Target, a STY0301 family protein from Caulobacter: MRRYLLSMIAVGTMMTATAAHAVQMSCPASQKSKALNAASLFDGPPEGMVELRPEEGKEKNGLLRTYWMLGDIHKAGRVPHLVCGYEDGGQVVMKLGKTVRACIRFVRTDKKGASSVFSVRCE
Starting binder, a nanobody (VHH) of 117 residues: EVQLVESGGGLVQPGGSLRLSCAASGGTLSNSIVGWFRQAPGKEREFVAAILVSESSTAYADSVKGRFTISADNSKNTAYLQMNSLKPEDTAVYYCAKHKFGGRYDWGQGTLVTVSS

Here is the predicted structure of the unmutated complex.
């Protein structure tokens, strides 16, 4: 038996049904035609140099999910900052508001073992 | 790999001033977080100051606020630490560092600052 008809519209339904859990922030996929390839998460401003190590999730078919939980930073009254890195060394810095509870960092590994970040979503 | 070369260290009396330089090659500082750290004998390396060069935003350790100023000059690919009102407890080897994703840094070799009568 196939899944619900609703699973066929999951993209639209997920956007409306999960507005409270939806992606609030993401790294732009490119900057000046250069692809995203790295990301870091800081407790406070990046110049404070308090960088968080991400937790590892499952890896499947060269796709690894890692994540940062932001609750402790918010509870302390500080502001987490996401820094997105690009192939040319460019960066985008984003402040993450109190409603952002976590960031998921998607890592792809090629056949030769080289890894890169291809997406970061914060919800 | 970015190569960092510190200069400007030396012997200075309490209350004096020094300006440290951190010249980079093999990469640009303009899209980077660049910091100064110091290590006194028998102590752990400690944070002094950092700058997010793209936004010119700065952070300082409490022990140096109001006395030290970090800056960068993109045209020279160089970061600076202006150190005023120096105290004996500022005596240390000062290291420049450039942040790399994944919690790593490119480090310079260090420059010695001695503050003594």
């Amino acid at each position: 038996m196939r899944r619900y008809l609703l699973s066929m519209i999951a993209v639209g339904t997920m956007m409306t049904a999960t507005a409270a859990h939806a992606v609030q922030m993401s790294c732009p996929a490119s900057q000046k035609s250069k692809a995203l390839n790295a990301a870091s998460l800081f407790d406070g401003p990046p110049e404070g140099m308090v960088e968080l190590r991400p937790e590892e999730g499952k890896e499947k078919n060269g796709l690894l999910r890692t994540y940062w939980m932001l609750g402790d930073i918010h509870k302390a009254g500080r502001v987490p900052h996401l820094v997105c890195g690009y192939e040319d060394g460019g960066q985008v810095v984003m402040k993450l508001g109190k409603t952002v509870r976590a960031c998921i960092r998607f890592v792809r590994t090629d056949k030769k073992g080289a890894s890169s970040v291809f997406s970061v979503r914060c919800e | 790999e970015v190569q960092l070369v510190e200069s400007g260290g030396g012997l200075v009396q309490p209350g004096g001033s020094l300006r440290l330089s951190c010249a980079a090659s093999g990469g640009t500082l303009s899209n980077s977080i660049v910091g100064w750290f110091r290590q006194a004998p028998g102590k752990e390396r400690e944070f002094v100051a950092a700058i997010l060069v793209s936004e010119s935003s700065t952070a300082y350790a409490d022990s140096v606020k109001g006395r030290f100023t970090i800056s960068a000059d993109n045209s020279k690919n160089t970061a600076y630490l202006q150190m005023n009102s120096l105290k004996p407890e500022d005596t240390a080897v000062y290291y420049c560092a450039k942040h790399k994703f994944g919690g790593r840094y490119d480090w310079g070799q260090g420059t010695l600052v001695t503050v003594s009568s």

Residues were numbered sequentially along each chain as shown, so the binder's numbers do not follow an antibody numbering scheme. The structures and binding changes described here are what a computational model predicts; none of them was measured.

The site on the target was a largely nonpolar surface with a few polar and charged points. Strand residues Ala38, Ala39, Ser40, Phe42, Val83, Cys84, Gly85, Gln91 and Val93 made up much of it. Beside them lay the short helical stretch Pro46, Glu47 and Gly48, and the loop residues Met49 and Glu51. In the starting model, the binder's Phe101, in CDR3, filled a pocket lined by Ala38, Ala39, Ser40, Val83, Cys84, Gly85 and Gln91. His99 and Gly103, also in CDR3, hydrogen-bonded to Glu51. From CDR2, Ala50 and Ala59 lay against Glu47, and Ser57 hydrogen-bonded to it. In CDR1, Ile33 sat on Phe42, Pro46 and Met49, while Asn31 reached Gln91. This design was the first baseline.

The first mutant carried Ala50Lys, in CDR2. Owing to this mutation, the complex was predicted to weaken greatly. Ala50 had rested its small side chain on the target's Glu47 and Met49, whereas the model found no reliable placement for Lys50. Lysine's charge could in principle have suited Glu47, so its length and bulk were the likelier problem. The baseline stayed as it was.

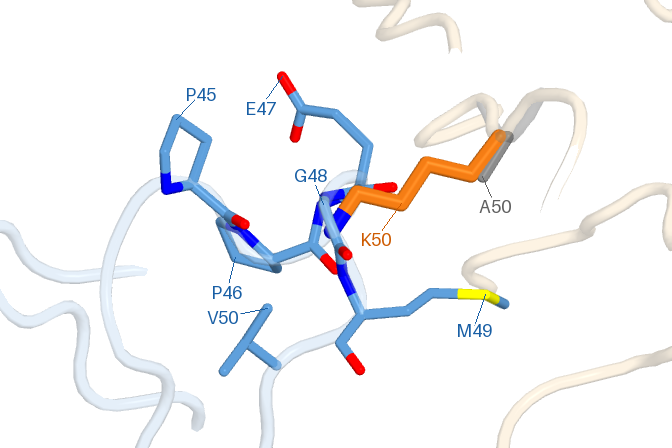
Ala50Lys laid onto the earlier design's pose, with target residues Pro45, Pro46, Glu47, Gly48, Met49 and Val50; the old side chain is gray, the new one orange and the target blue. Each close-up shows one of several predicted models, with close polar atoms joined by dashes; only those that persist from model to model count as bonds in the text.

The second mutant paired Asn31Asp with Ser32Ala, neighbors in CDR1. Computationally, the binder carrying both bound favorably compared with the baseline. Asn31 had touched Gly90 and hydrogen-bonded to Gln91 through its own backbone. Asp31 touched both residues, and its side chain now hydrogen-bonded to the backbone of Gln91. Ser32 had made no steady contact, and Ala32 only grazed Gln91. The new side-chain bond may have helped, but the two mutations were not separated. Both were carried forward.

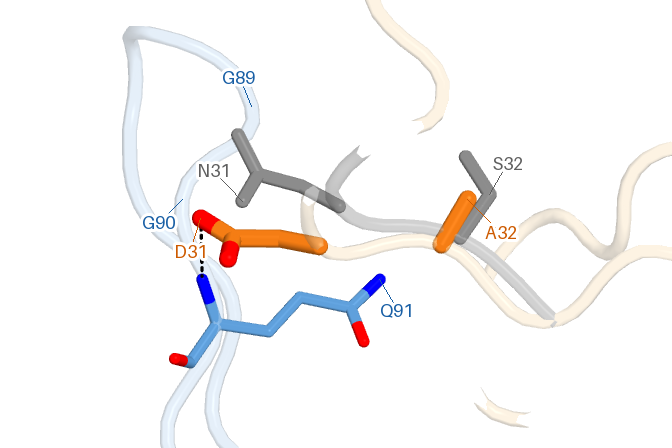
Asn31Asp and Ser32Ala beside target residues Gly89, Gly90 and Gln91.

Next came Glu55Arg, in CDR2, which was predicted to make binding weaker. Glu55 had made only slight contact with the target's Val93. Arg55 lay more fully against Val93 and hydrogen-bonded to its backbone. The local contacts therefore improved while the predicted binding fell, and they do not explain the result. The baseline kept Glu55.

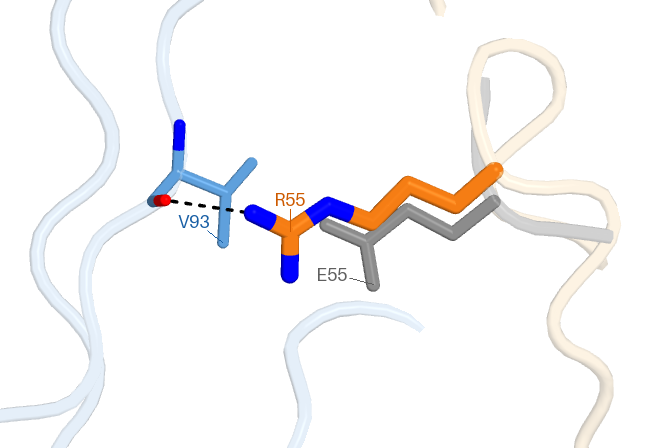
Glu55Arg beside target residue Val93.

Gly103Asp followed, in CDR3. Binding-wise, this variant was predicted to be severely impaired. The backbone hydrogen bond from residue 103 to the target's Glu51 survived, and Gly102 gained one to Ser40, but Leu52 lost its contact with Glu47. The aspartate also placed a negative charge close to that of Glu51, and repulsion between the two probably outweighed the added bond. Gly103 was retained.

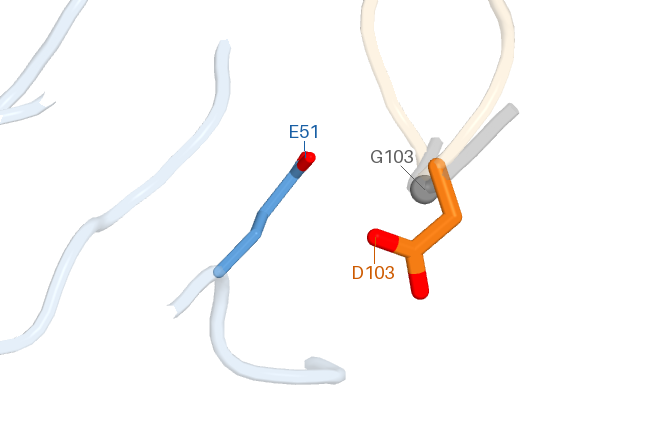
Gly103Asp beside target residue Glu51.

Then Phe101Tyr was tried, in CDR3: the model scored it a weaker binder than the baseline. Phe101 had touched seven target residues, from Ala38 to Gln91; Tyr101 kept only Ala38. The two side chains differ by a single hydroxyl, so the likely cost was placing a polar group in a mostly nonpolar pocket. Phe101 stayed in the baseline.

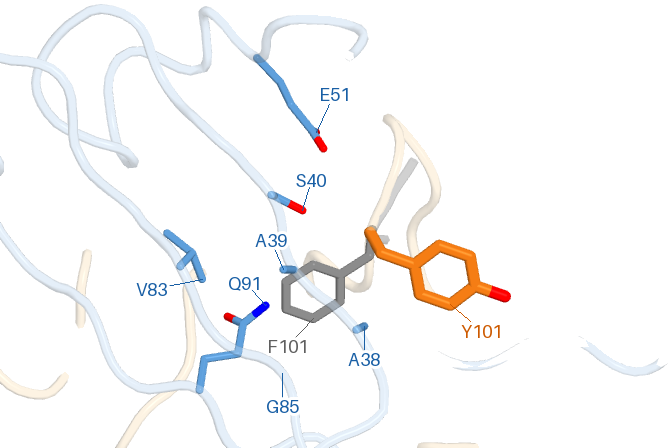
Phe101Tyr among target residues Ala38, Ala39, Ser40, Glu51, Val83, Gly85 and Gln91.

Gly35Tyr, at the end of CDR1, seemed to diminish predicted affinity, and by a wide margin. Gly35 had made only marginal contact with the target's Met49, and the model could not place Tyr35 with confidence. A large ring had probably been asked to fit where there had been no side chain at all. The baseline kept its glycine.

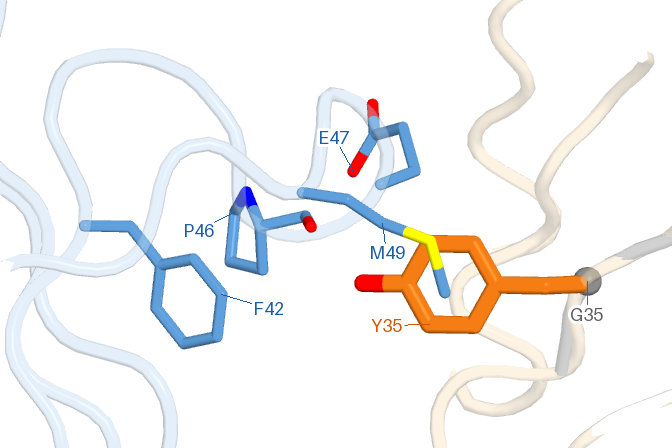
Gly35Tyr laid onto the earlier design's pose, with target residues Phe42, Pro46, Glu47 and Met49.

The next mutant returned to CDR3 with Gly103Leu. Owing to this mutation, the complex was again predicted to weaken greatly. The backbone hydrogen bond from Gly103 to Glu51 could no longer be relied on, because Leu103 had no trustworthy position. Leucine carries no charge, so repulsion cannot be the reason here; added bulk is the simpler inference, and it may have contributed to the aspartate result too. Gly103 remained.

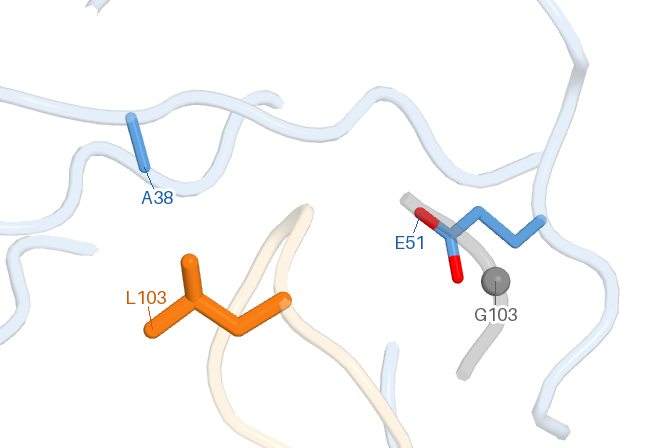
Gly103Leu laid onto the earlier design's pose, with target residues Ala38 and Glu51.

Ile33Phe, in CDR1, was tested next. Computationally, the binder carrying it bound far less favorably than the baseline. Ile33 had nestled against the target's Phe42, Pro46 and Met49, all nonpolar, but Phe33 could not be modelled there with confidence. Phenylalanine is nonpolar as well, so its larger size, rather than its polarity, was probably at fault. Ile33 was kept.

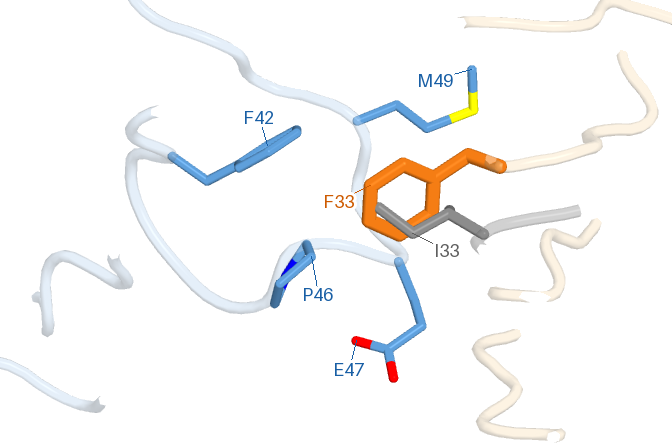
Ile33Phe beside target residues Phe42, Pro46, Glu47 and Met49.

Leu52Met, in CDR2, was predicted to make binding much weaker. Leu52 had touched Pro46, Glu47 and Val93; Met52 kept Pro46 and Val93 but lost Glu47. Methionine is also nonpolar and of similar size, so one lost contact seems a thin explanation for so large a predicted drop. Leu52 stayed.

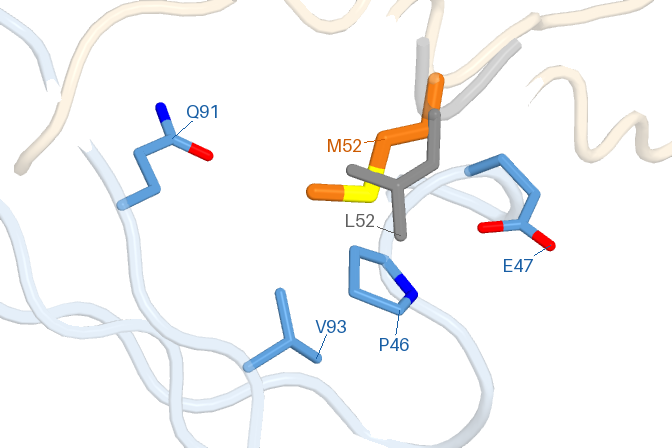
Leu52Met beside target residues Pro46, Glu47, Gln91 and Val93.

The same position was then given a large aromatic ring, Leu52Trp. Binding-wise, the variant was predicted to be severely impaired. Trp52 touched Phe42, Pro46, His81 and Val93, more of the target than Leu52 had, but it gave up Glu47, and Ser57 lost its hydrogen bond to that same residue. The tryptophan was probably too large to leave its surroundings undisturbed. The baseline was unchanged.

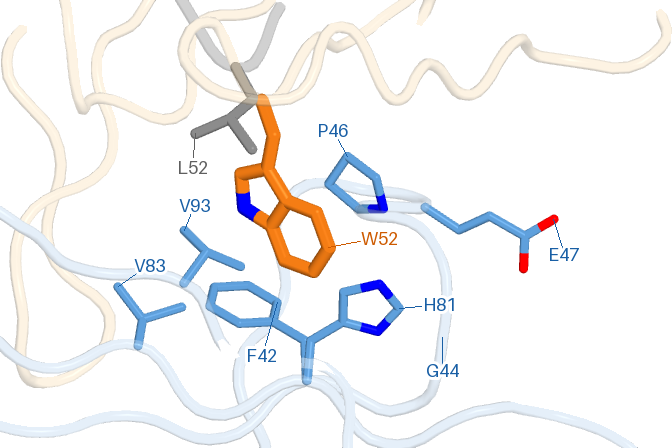
Leu52Trp among target residues Phe42, Gly44, Pro46, Glu47, His81, Val83 and Val93.

Ser57Tyr, further along CDR2, was judged by the model to be a far weaker binder than the baseline. Ser57 had hydrogen-bonded to the target's Glu47, while Tyr57 had no dependable pose. Tyrosine also has a hydroxyl, but it sits at the end of a bulky ring, and that added size probably did not fit. Ser57 was retained.

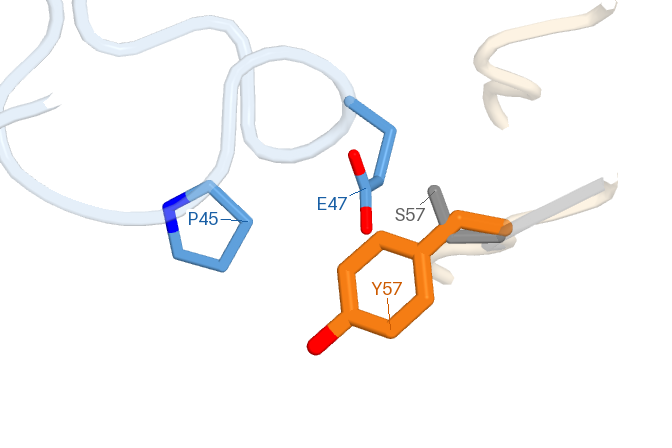
Ser57Tyr laid onto the earlier design's pose, with target residues Pro45 and Glu47.

Phe101Ile, back in the CDR3 pocket, seemed to diminish predicted affinity. Ile101 still touched Ala38, Ala39, Ser40 and Val83, but no longer reached Cys84, Gly85 or Gln91, and Leu52 lost Glu47. Isoleucine is nonpolar but smaller than phenylalanine and has no ring, so it probably filled the pocket less completely. The baseline kept Phe101.

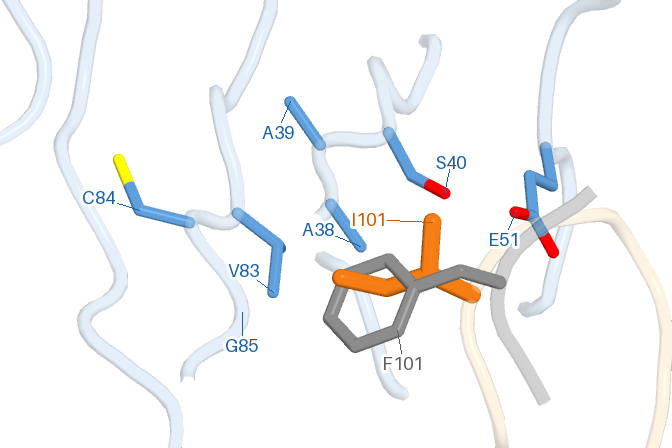
Phe101Ile among target residues Ala38, Ala39, Ser40, Glu51, Val83, Cys84 and Gly85.

The following mutant combined Glu55His with Phe101Tyr. Owing to the pair, the complex was predicted to weaken greatly. His55 made the same slight contact with Val93 as Glu55 had. Tyr101 touched Ala38, Ala39 and Ser40 and hydrogen-bonded to Gln91, but lost Val83, Cys84 and Gly85. Phe101Tyr alone had already been predicted to weaken binding, though by less; Glu55His was never tested alone, so its share is uncertain. Neither mutation was kept.

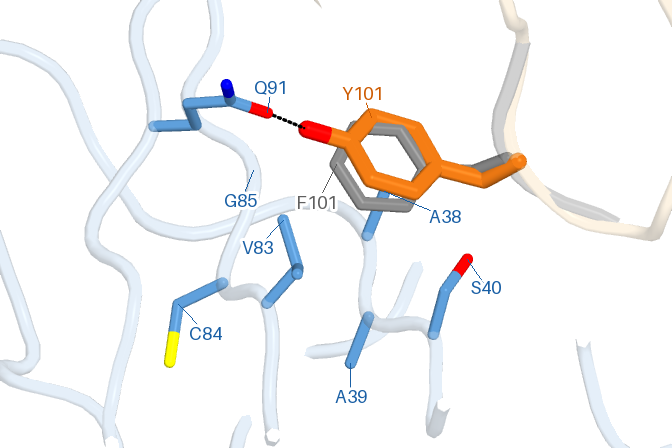
Glu55His and Phe101Tyr, with target residues Ala38, Ala39, Ser40, Val83, Cys84, Gly85 and Gln91.

Leu52His came next, in CDR2. Computationally, the binder carrying it bound unfavorably compared with the baseline. His52 held on to Pro46 and gained a hydrogen bond to Gln91, but lost Glu47 and Val93. Trading a nonpolar side chain for a polar one probably cost more than the new bond returned. Leu52 remained.

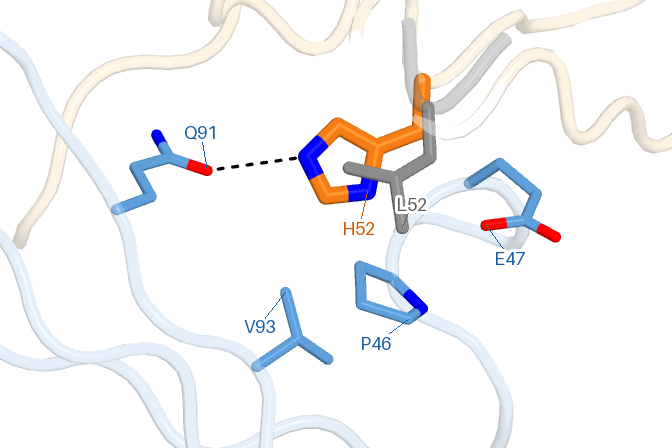
Leu52His beside target residues Pro46, Glu47, Gln91 and Val93.

Ala50Gly, in CDR2, was predicted to make binding stronger. Its own contacts shrank: Ala50 had rested on Glu47 and Met49, while Gly50 merely brushed Glu47. Elsewhere, Asp31 gained a backbone hydrogen bond to Gln91, and Phe47, a framework residue, reached Gly48. Removing even a methyl group may have let neighboring parts of the binder settle better. Gly50 joined the baseline.

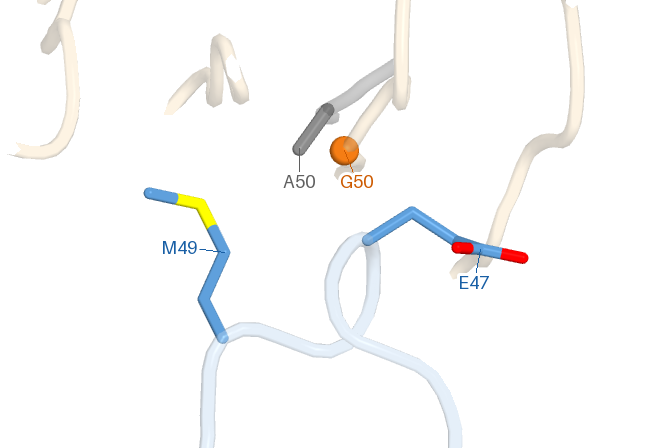
Ala50Gly beside target residues Glu47 and Met49.

On that new baseline, Leu52Asp was tried. Binding-wise, the variant was predicted to be severely impaired. Leu52 now touched only Glu47, and Asp52 could not be placed with confidence. A negative charge introduced near the acidic Glu47 would be expected to be unwelcome. Leu52 was kept.

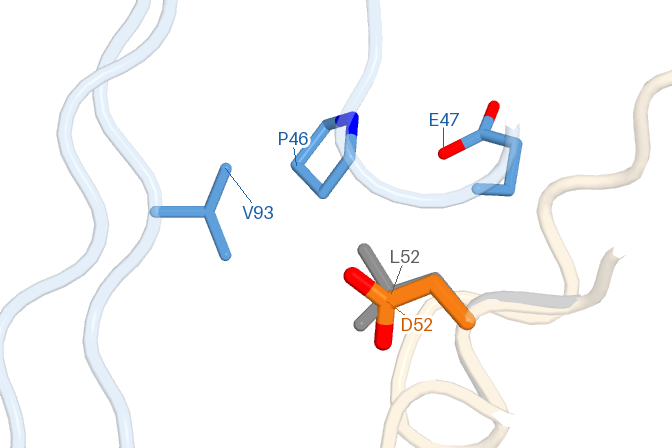
Leu52Asp laid onto the earlier design's pose, with target residues Pro46, Glu47 and Val93.

His99Trp, in CDR3, was predicted to be a stronger binder than the baseline. His99 had touched Phe42 and Glu51 and hydrogen-bonded to Glu51. Trp99 kept all of this and added Ser40 and Val83. Gly102 gained backbone hydrogen bonds to Ser40 and Glu51, while Ile33 lost Phe42. Tryptophan's larger aromatic surface probably covered more of this nonpolar area without giving up the polar link. Trp99 was carried forward.

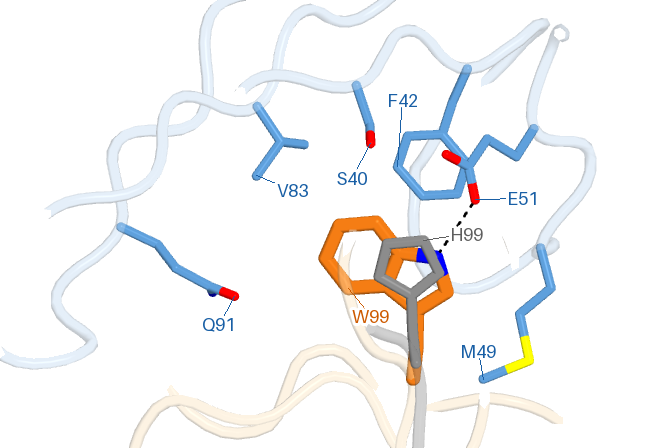
His99Trp among target residues Ser40, Phe42, Met49, Glu51, Val83 and Gln91.

A further mutant joined Ile33Val, in CDR1, to Gly50Ser, in CDR2. Together they seemed to diminish predicted affinity. Val33 kept Pro46 and Met49. Ser50 touched Glu47 and Met49, and its side chain hydrogen-bonded to the backbone of Glu47. Yet Phe47 lost Gly48, Gly102 lost its bond to Ser40, and Asp31 exchanged its backbone bond to Gln91 for a side-chain one. Those losses may have outweighed the local gains, but the pair was not separated. The baseline kept Ile33 and Gly50.

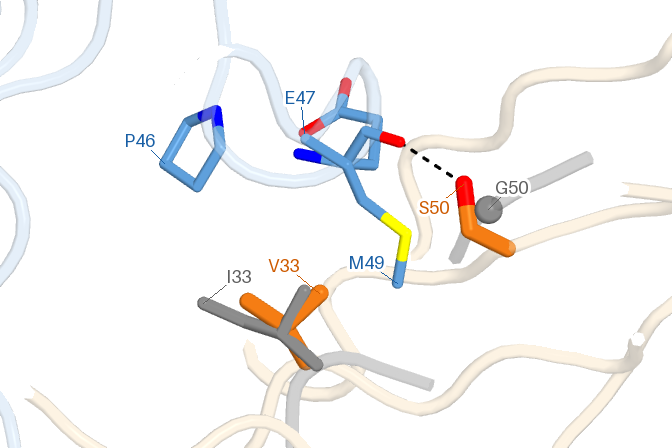
Ile33Val and Gly50Ser beside target residues Pro46, Glu47 and Met49.

Phe101Leu was then tried in the CDR3 pocket. Owing to this mutation, the complex was predicted to weaken greatly. Leu101 touched Ala38, Ala39 and Gln91 but lost Ser40, Val83, Cys84 and Gly85, and the backbone hydrogen bonds from Asp31 to Gln91 and from Gly102 to Glu51 disappeared. As with isoleucine, a smaller side chain without a ring probably left the pocket underfilled. Phe101 stayed.

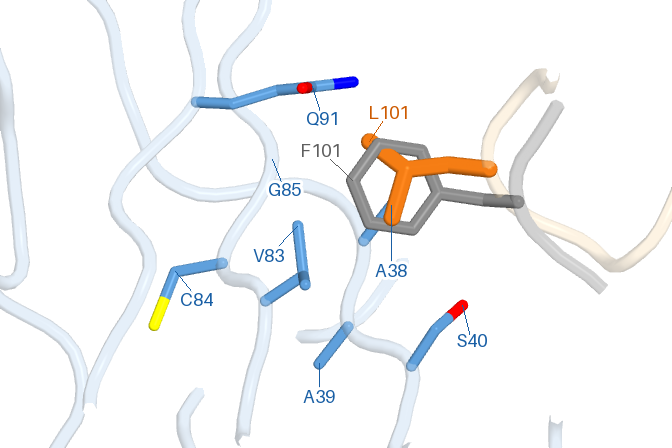
Phe101Leu among target residues Ala38, Ala39, Ser40, Val83, Cys84, Gly85 and Gln91.

The overall best was therefore the binder carrying Asn31Asp, Ser32Ala, Ala50Gly and His99Trp, predicted to bind far better than the starting design.

Final binder: EVQLVESGGGLVQPGGSLRLSCAASGGTLSDAIVGWFRQAPGKEREFVAGILVSESSTAYADSVKGRFTISADNSKNTAYLQMNSLKPEDTAVYYCAKWKFGGRYDWGQGTLVTVSS

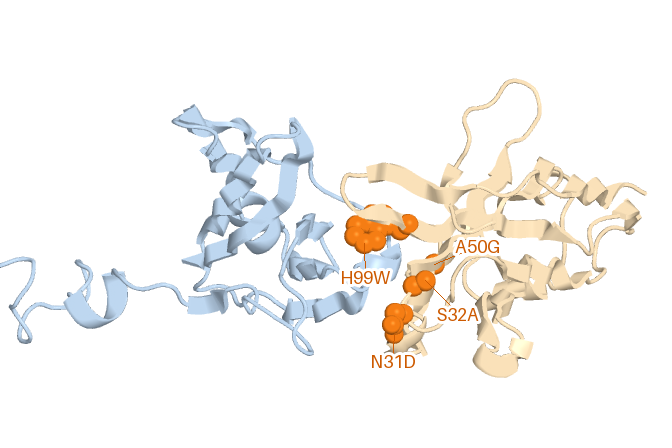
The whole final complex, with the target pale blue, the binder pale orange and the side chains that differ from the start shown as orange spheres.

Taken together, the predictions favor a binder that fills this target's nonpolar pocket with an aromatic ring and keeps its surroundings slim. Position 101 wants phenylalanine: tyrosine, isoleucine and leucine were all predicted to be worse. Position 99 favors tryptophan, which covers Phe42 and Val83 while still bonding to Glu51. Position 52 wants leucine; methionine, tryptophan, histidine and aspartate all lost ground, so being nonpolar is not enough there. Glycine is favored at 103, and also at 35, where only tyrosine was tried. At 50, glycine was predicted to beat alanine, and lysine was much worse; serine was tried only alongside Ile33Val. Ser57 is best left small and able to bond to Glu47. Ile33 should not become phenylalanine, while valine remains unresolved. Aspartate at 31 with alanine at 32 is favored as a pair, and Glu55 is better not replaced by arginine.

What to avoid is bulk where the binder has glycine or another small residue, and new negative charge near Glu47 or Glu51. An added contact is no guarantee either: several mutants gained one and were still predicted to bind less well.